# Reshaping a minibinder against a Bacteroidales DUF4369 protein

The starting design was an 82-residue helical minibinder, set against a DUF4369 domain-containing protein from Bacteroidales. All structures and binding outcomes here were computed, and none was measured.

Target: MKRFKISFLLIFATLAIGISTYAKDKNTTGPTKVYMFGFSASFNDSLIYITDIQAVDSVMIEPKTEFLVGRTAYGNQLQFFLADHKERPNTTCVVFFDKKLENLRKRYNKVMKRYKNSNATILKTLSQDEFRFESEINQVISE

Starting design: MSEEEIRRFLRSLPGPPMIDILEDELEKAYRRGSFDQALEAFQILDDIINNQNNPRHRRILKRYRRVLLREAVRRFRERAAQ

Modelled complex:
């Protein structure tokens, strides 16, 4: 019989329980505006997509952690767009966000500078005319 | 493969260094004491693993996940003990 490291499995379960408890009872700030941009990459090639910074008018933020409720769903929007419209079905997408445009712009510029100057990557951008994030507020509230 | 060898291999890949992004997000989660942010970083890593076409790279990424999870346990335990 293969032996699992019991502490490893218990720790993963503990982290999962913490998320579930945290998400259920938190008093979230009502719908608010954030700025966000998406970043897409894959270890299968050197191609990166980065969106423009966009305002999303109705999102929910957990006040204690400042965590974007449904952040993964916003990342999935970009992932599906790339699969459907850019023939890139196996990318990983991450969303960066902030309530303040100035803070997000600093992060955006750092990411752009890091990969624009890299010999190992091909950087492409997506304008708001090509791709826009849609609020997931209806999915979040209905839960 | 040792922890150092895993990190060196993954950072030697010519694609975008998602490893640096994951480690930055985890460090922020540890400093904030946010389990939710840490689990999001692990969800990103799981997505990378599931989308990896190369079986050897996928196996190495799974070992990397184990390394990061062990570190996460250590960091949250240390924070709880303060």
């Amino acid at each position: 019989m293969k032996r699992f490291k019991i502490s490893f499995l218990l720790i993963f379960a503990t982290l999962a329980i913490g998320i579930s408890t945290y998400a259920k009872d938190k008093n979230t700030t009502g719908p608010t505006k954030v700025y966000m941009f998406g970043f897409s990459a894959s270890f299968n090639d050197s191609l990166i997509y980065i969106t423009d910074i966009q305002a999303v008018d109705s999102v929910m933020i957990e006040p204690k952690t400042e965590f974007l409720v449904g952040r993964t769903a916003y990342g999935n929007q970009l992932q599906f767009f790339l699969a459907d419209h850019k023939e890139r079905p196996n990318t990983t997408c991450v969303v960066f966000f902030d309530k303040k445009l100035e803070n997000l712009r600093k992060r955006y510029n750092k990411v752009m500078k890091r990969y624009k100057n890299s010999n190992a990557t091909i950087l492409k951008t997506l304008s708001q005319d090509e791709f826009r994030f849609e609020s997931e507020i209806n999915q979040v509230i209905s839960e | 493969m040792s922890e150092e060898e895993i990190r060196r291999f993954l950072r030697s890949l010519p694609g975008p260094p998602m490893i640096d992004i994951l480690e930055d997000e985890l460090e922020k989660a540890y400093r904030r004491g946010s389990f939710d942010q840490a689990l999001e970083a692990f969800q990103i890593l799981d997505d990378i693993i599931n989308n990896q076409n190369n079986p050897r790279h996928r196996r190495i990424l799974k070992r990397y996940r184990r390394v990061l999870l062990r570190e996460a346990v250590r960091r949250f335990r240390e924070r709880a003990a303060q």

The binder's helix 2 laid M18, I19 and I21 across a hydrophobic target surface that included F39, F43, V94 and F96, while its E25 formed a salt bridge with target R71. Helix 3 ran from target F67 to T92 and N44. Helix 4 met target F8, F12 and L15.

Each mutant was compared with the baseline, meaning the best design up to that point. Swaps always name binder residues.

## Helix 3 and its neighbors

The first mutant combined D36→L, E40→R and Q43→P. Predicted binding was reduced, and the binder could not be placed reliably. Binder D36 had sat near the like charge of target E62, E40 had grazed target R71 and T72, and Q43 had grazed T72. Any relief from removing D36 may have been outweighed by an arginine repelling R71 or a proline disrupting the helix.

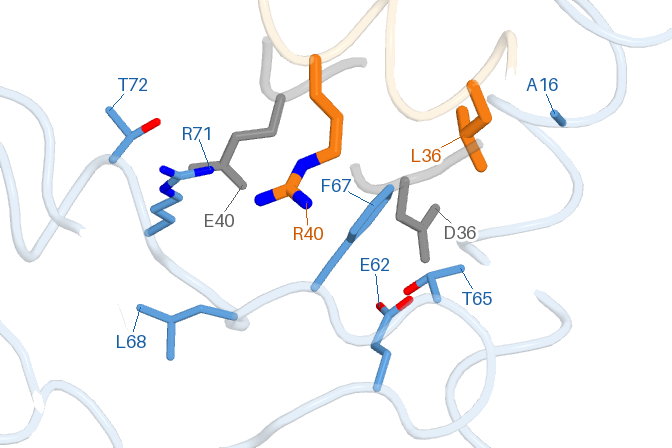
E40→R and D36→L near target E62, F67, R71 and T72, with old side chains in gray, new ones in orange and target residues in blue. Each close-up shows one of several predicted models, with close polar atoms joined by dashes; the description keeps to bonds found in a majority of the models.

With D47→S and I48→D, predicted binding was essentially unchanged. Serine gave up position 47's hydrogen bond to target T92, but the new aspartate made one to the same residue while staying against target F43. One bond may have stood in for the other. The starting design remained the baseline.

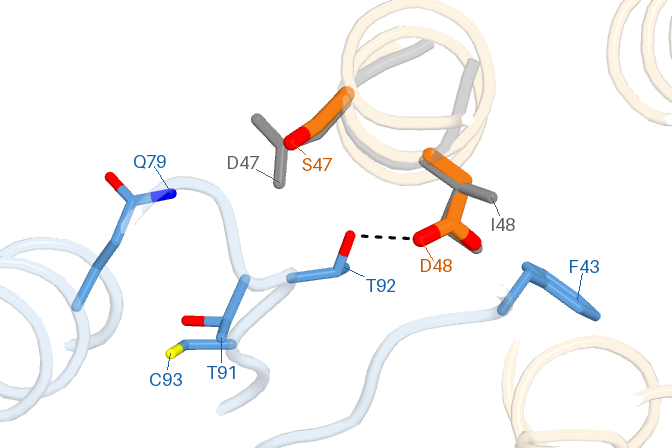
I48→D and D47→S beside target F43, Q79 and T92.

D36→T, Q37→M and F76→Y together also left predicted binding about level, and were not kept. Threonine removed the like-charge pairing with target E62 and joined the methionine against target F67. However, tyrosine lost position 76's contact with target L15, and binder M18 came away from target F43. Gains and losses may have cancelled.

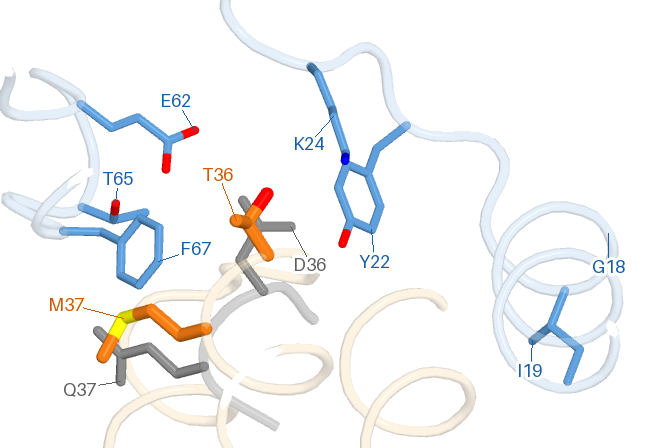
D36→T and Q37→M near target E62, T65 and F67.

The trio I21→M, D36→E and N51→D was predicted to impair binding, and gave no dependable pose. Binder I21 had rested on target F39 and F96, while N51 had touched target N90 and made a backbone hydrogen bond with target N44. Either site could have suffered, and glutamate at 36 retained the charge that had faced target E62.

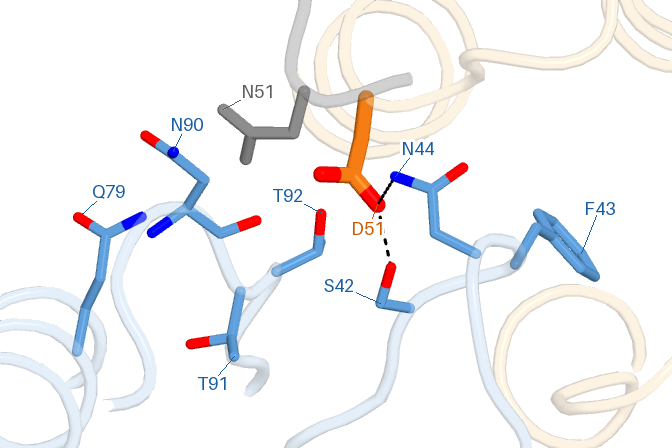
N51→D among target N44, N90 and T92.

Pairing L10→M with N51→S reduced predicted binding and again left the placement uncertain. Binder L10 had only brushed target F43, so suspicion fell more on shortening N51, with its contacts to target N44 and N90. A change in the binder's own packing around L10 was also possible.

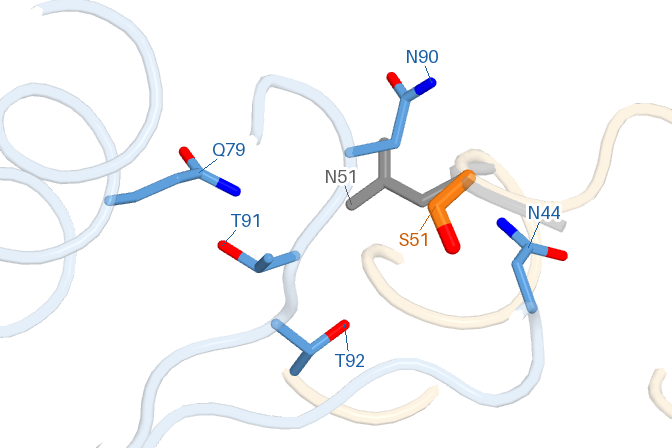
N51→S near target N44 and N90, with the mutant laid onto the earlier design's pose.

E40→D, made alone, improved predicted binding. Glutamate had hardly reached target R71 and T72, whereas aspartate formed a salt bridge with R71, hydrogen-bonded to T72 and lay against target F67. Being one methylene shorter apparently put the carboxylate where both polar partners could use it. This mutant became the baseline.

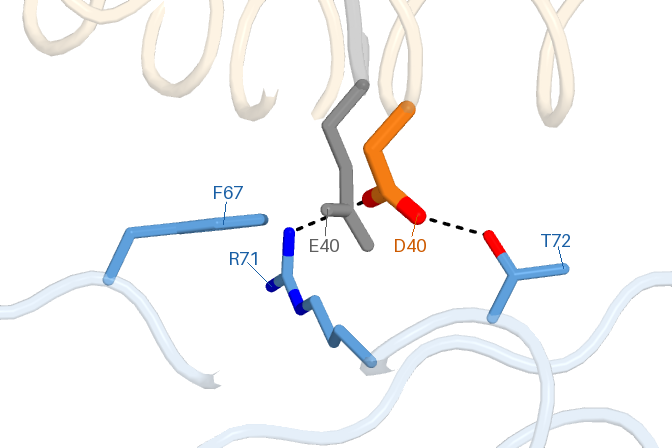
E40→D with target F67, R71 and T72.

Next came R8→A, Q43→L and Q52→A, which improved predicted binding and were all carried forward. The contacts offered little explanation. Position 8 stayed off the interface, position 52 remained marginal, and leucine gave up Q43's contact with target F4 and hydrogen bond to target T72. Binder L61 did gain target F43, though M18 lost it. Alanine and leucine favor helices, so the benefit may have lain in the binder's own fold.

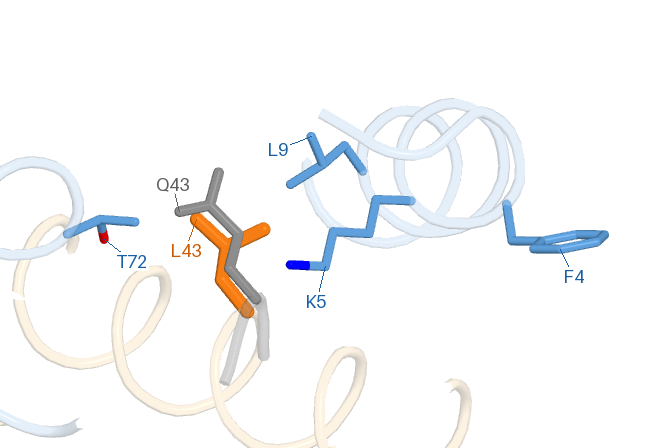
Q43→L near target F4, L9 and T72.

## Helix 2 and the surfaces around target R71 and F43

Predicted binding was sharply reduced by E25→D, Q37→D and L39→I, with no credible pose remaining. Binder E25 had paired with target R71, Q37 had leaned on target F67, and L39 had just reached target F12. A short, charged side chain at 37 may have suited the aromatic ring poorly, but the three effects could not be separated.

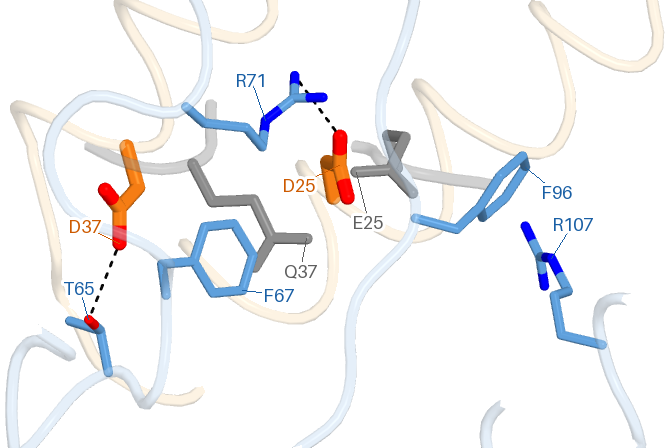
E25→D and Q37→D near target F67, R71 and R107.

M18→L with N53→L was predicted to improve binding, and the pair entered the baseline. Methionine had touched target F39, A41 and T92. Leucine kept the last two and added target S42 and F43, while binder P17 took up F39 and I21 gained target V94. Position 53 held its contact and backbone hydrogen bond with target N44. The branched leucine at 18 may have seated helix 2 better, although some contacts at binder P16 and N51 were lost and neither swap was tested alone.

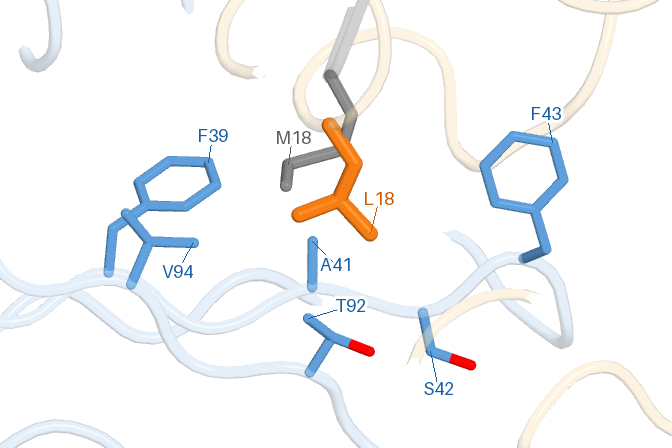
M18→L among target F39, A41, S42, F43 and T92.

A mutant carrying R32→Q, I48→L and F76→W had reduced predicted binding. Position 32 still skimmed target T65 and position 48 still met target F43 and T92, but tryptophan traded F76's contact with target F12 for a glancing one with L15. The binder shifted, gaining contacts at P16 while its P17 and I21 lost target F39 and V94, respectively. That rearrangement may have been the cost.

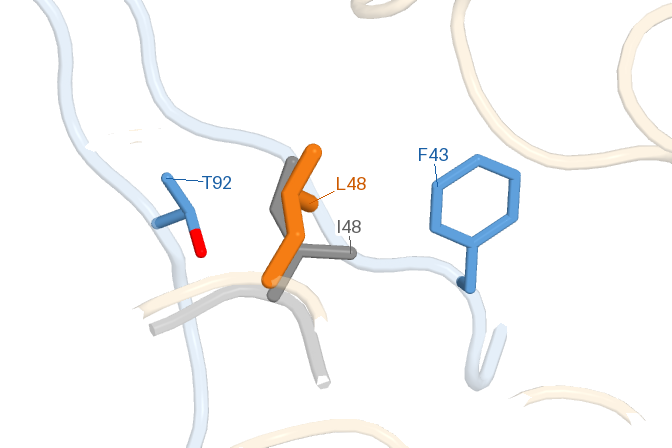
I48→L beside target F43 and T92.

L18→W, E25→K and L61→F were predicted to impair binding severely, and no trustworthy complex emerged. Tryptophan may have been too large for leucine's place among target A41, S42, F43 and T92. Lysine replaced the acidic partner of target R71 with a like charge, and phenylalanine added bulk where L61 had met target F43.

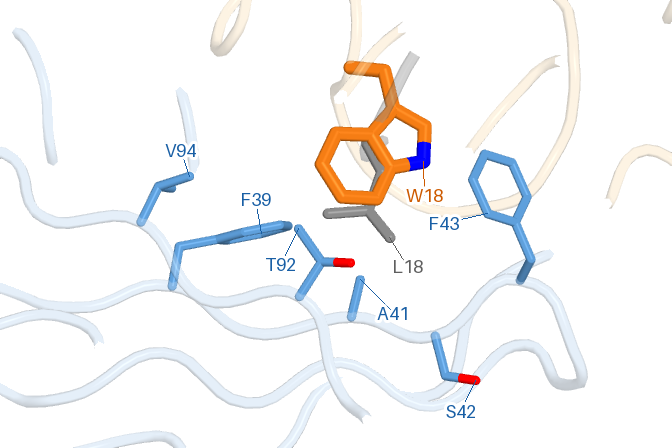
L18→W among target A41, S42, F43 and T92.

## The polar contacts at target T92, R71 and N44

For D47→N, predicted binding held steady, and the baseline stood. The amide kept the aspartate's hydrogen bonds to target Q79 and T92, and also nestled against T92. These neutral partners seemed to have no need of a negative charge.

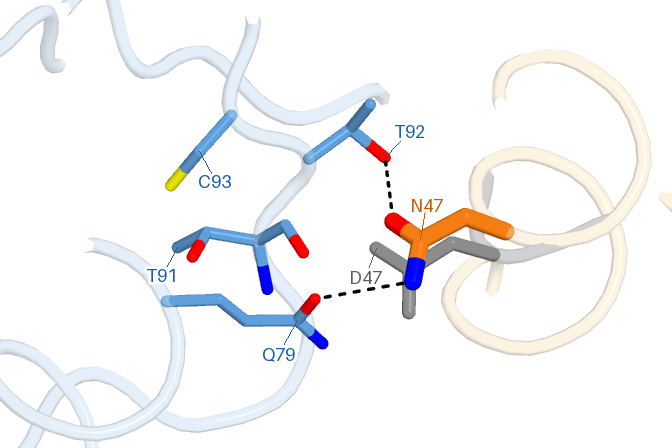
D47→N with target Q79, T91 and T92.

Predicted binding was reduced when E25→A was combined with H57→Y. Alanine lost the salt bridge to target R71 and made no lasting contact in its place, while tyrosine, like histidine, scarcely reached target F43. The missing ion pair was the likelier cause, and new contacts from binder N51 to target T91 and T92 did not make up the difference.

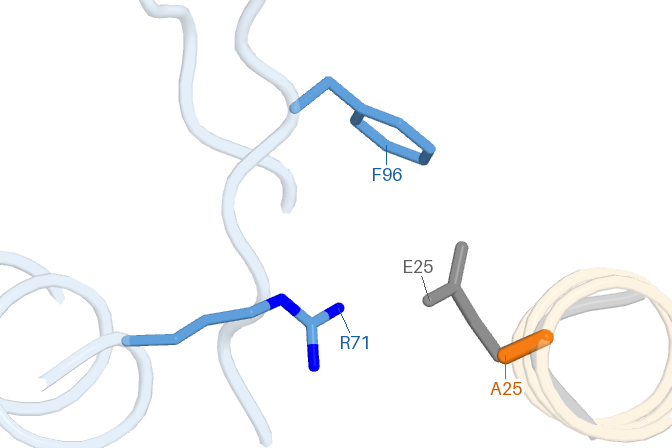
E25→A near target R71 and F96.

L53→T plus L61→F was predicted to impair binding. Leucine at 53 had both lain against target N44 and shared a backbone hydrogen bond with it, whereas threonine offered only a hydrogen bond. Phenylalanine at 61 still met target F43. The looser fit around N44 may have mattered, as may the extra bulk in helix 4.

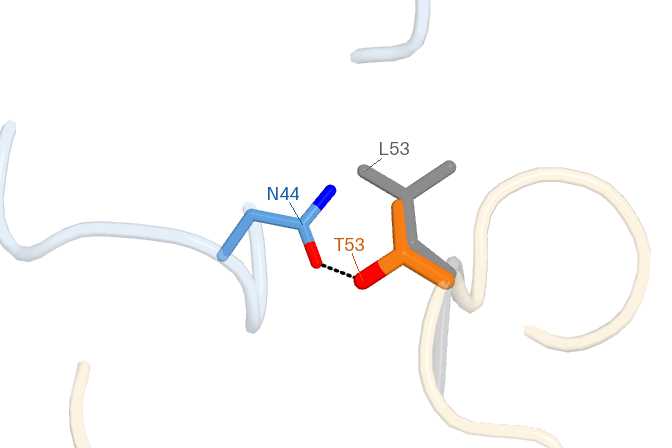
L53→T beside target N44, with the old binder laid onto the new pose.

## Around target F8, R114 and F67

E25→D together with L39→D improved predicted binding, giving a new baseline. The shorter acid at 25 preserved the salt bridge to target R71. Position 39 went from grazing target L9 and F12 to resting against F8, and binder R32 gained a hydrogen bond to the backbone of target T65. Aspartate is an unusual partner for an aromatic ring, so the gain may have come from a subtle reseating. The result also suggested that E25→D alone had not caused the earlier loss of the pose.

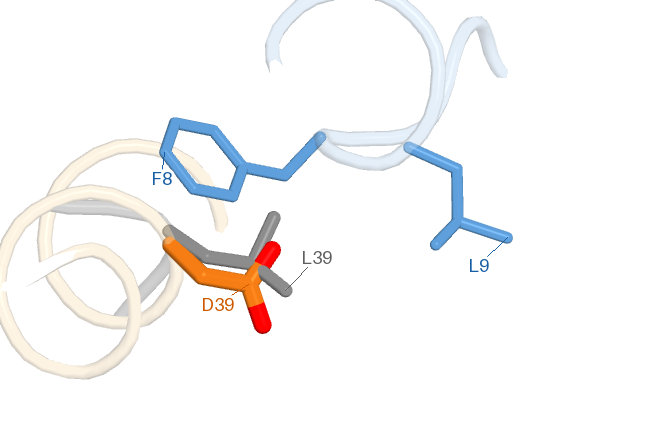
L39→D near target F8 and L9.

D24→E made no real difference to predicted binding and was dropped. The pose shifted, and a faint contact with target R107 gave way to an equally faint one with target R114. Neither acid formed a salt bridge there.

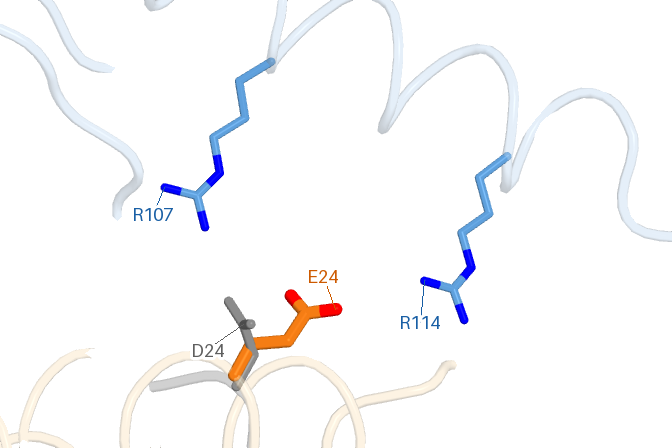
D24→E near target R107 and R114.

Tested by itself, Q37→M left predicted binding about the same and was not adopted. Methionine lay on target F67 as glutamine had, while binder S34 lost touch with target T65. A long, uncharged side chain appeared sufficient, with no reward for extra hydrophobicity.

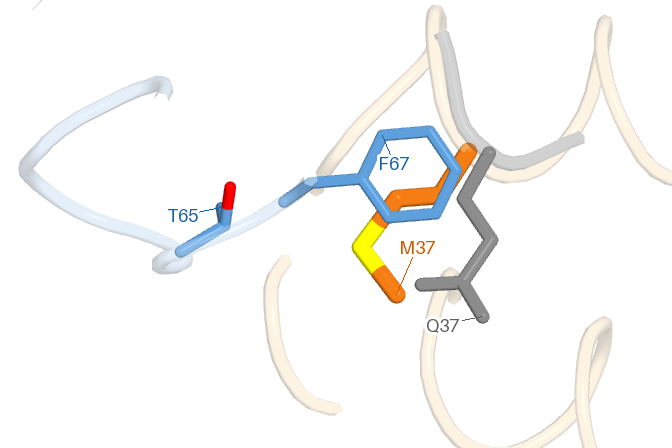
Q37→M beside target T65 and F67.

With D39→N, predicted binding was effectively unchanged, so aspartate stayed. Asparagine touched target L9 instead of F8, and the contacts from binder P14 to target D45 and from R32 to the target T65 backbone disappeared. Neither those contacts nor the charge at 39 seemed essential.

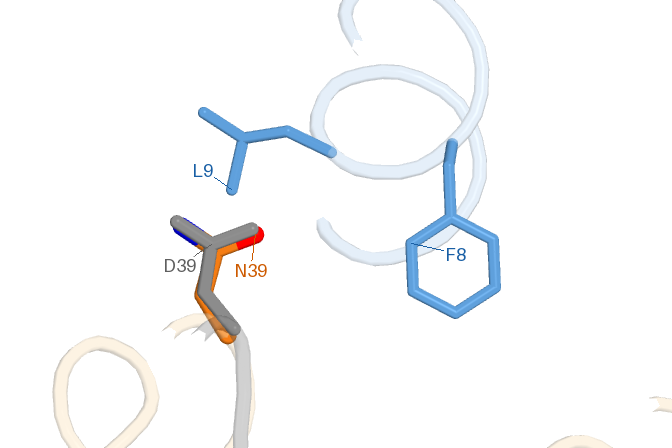
D39→N near target F8 and L9.

## What the target wants

The best design carried R8→A, M18→L, E25→D, L39→D, E40→D, Q43→L, Q52→A and N53→L. Its predicted binding was greatly improved over the start, and its interface was modelled with confidence.

Best design: MSEEEIRAFLRSLPGPPLIDILEDDLEKAYRRGSFDQADDAFLILDDIINNALNPRHRRILKRYRRVLLREAVRRFRERAAQ

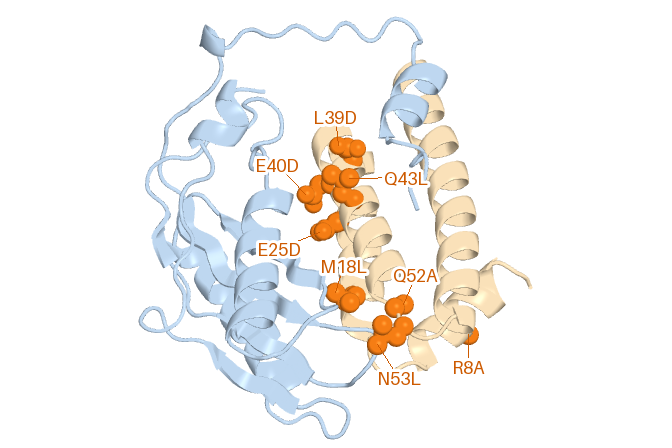
The whole final complex, with the target in pale blue, the binder in pale orange and side chains that differ from the start as orange spheres.

The predictions favored two acids on the binder for target R71. Aspartate at 40, which also hydrogen-bonded to target T72, was the only swap to improve predicted binding on its own. Position 25 kept its salt bridge with either aspartate or glutamate.

They also favored moderately sized hydrophobic side chains over target F39, F43, V94 and F96, supplied by binder L18, I19, I21, I44, I48 and L61. Near target N44, the preferred pair was binder N51 and L53. Position 47 accepted an acid or an amide for hydrogen bonding to target Q79 and T92, position 39 did equally well with aspartate or asparagine, and position 37 took glutamine or methionine against target F67.

The changes to avoid are less certain, because each came with other swaps. The predictions disfavored mutants that put a positive charge at 25 or 40, removed the acid at 25, added aromatic bulk at 18 or 61, placed aspartate at 37, replaced N51, or introduced proline into helix 3.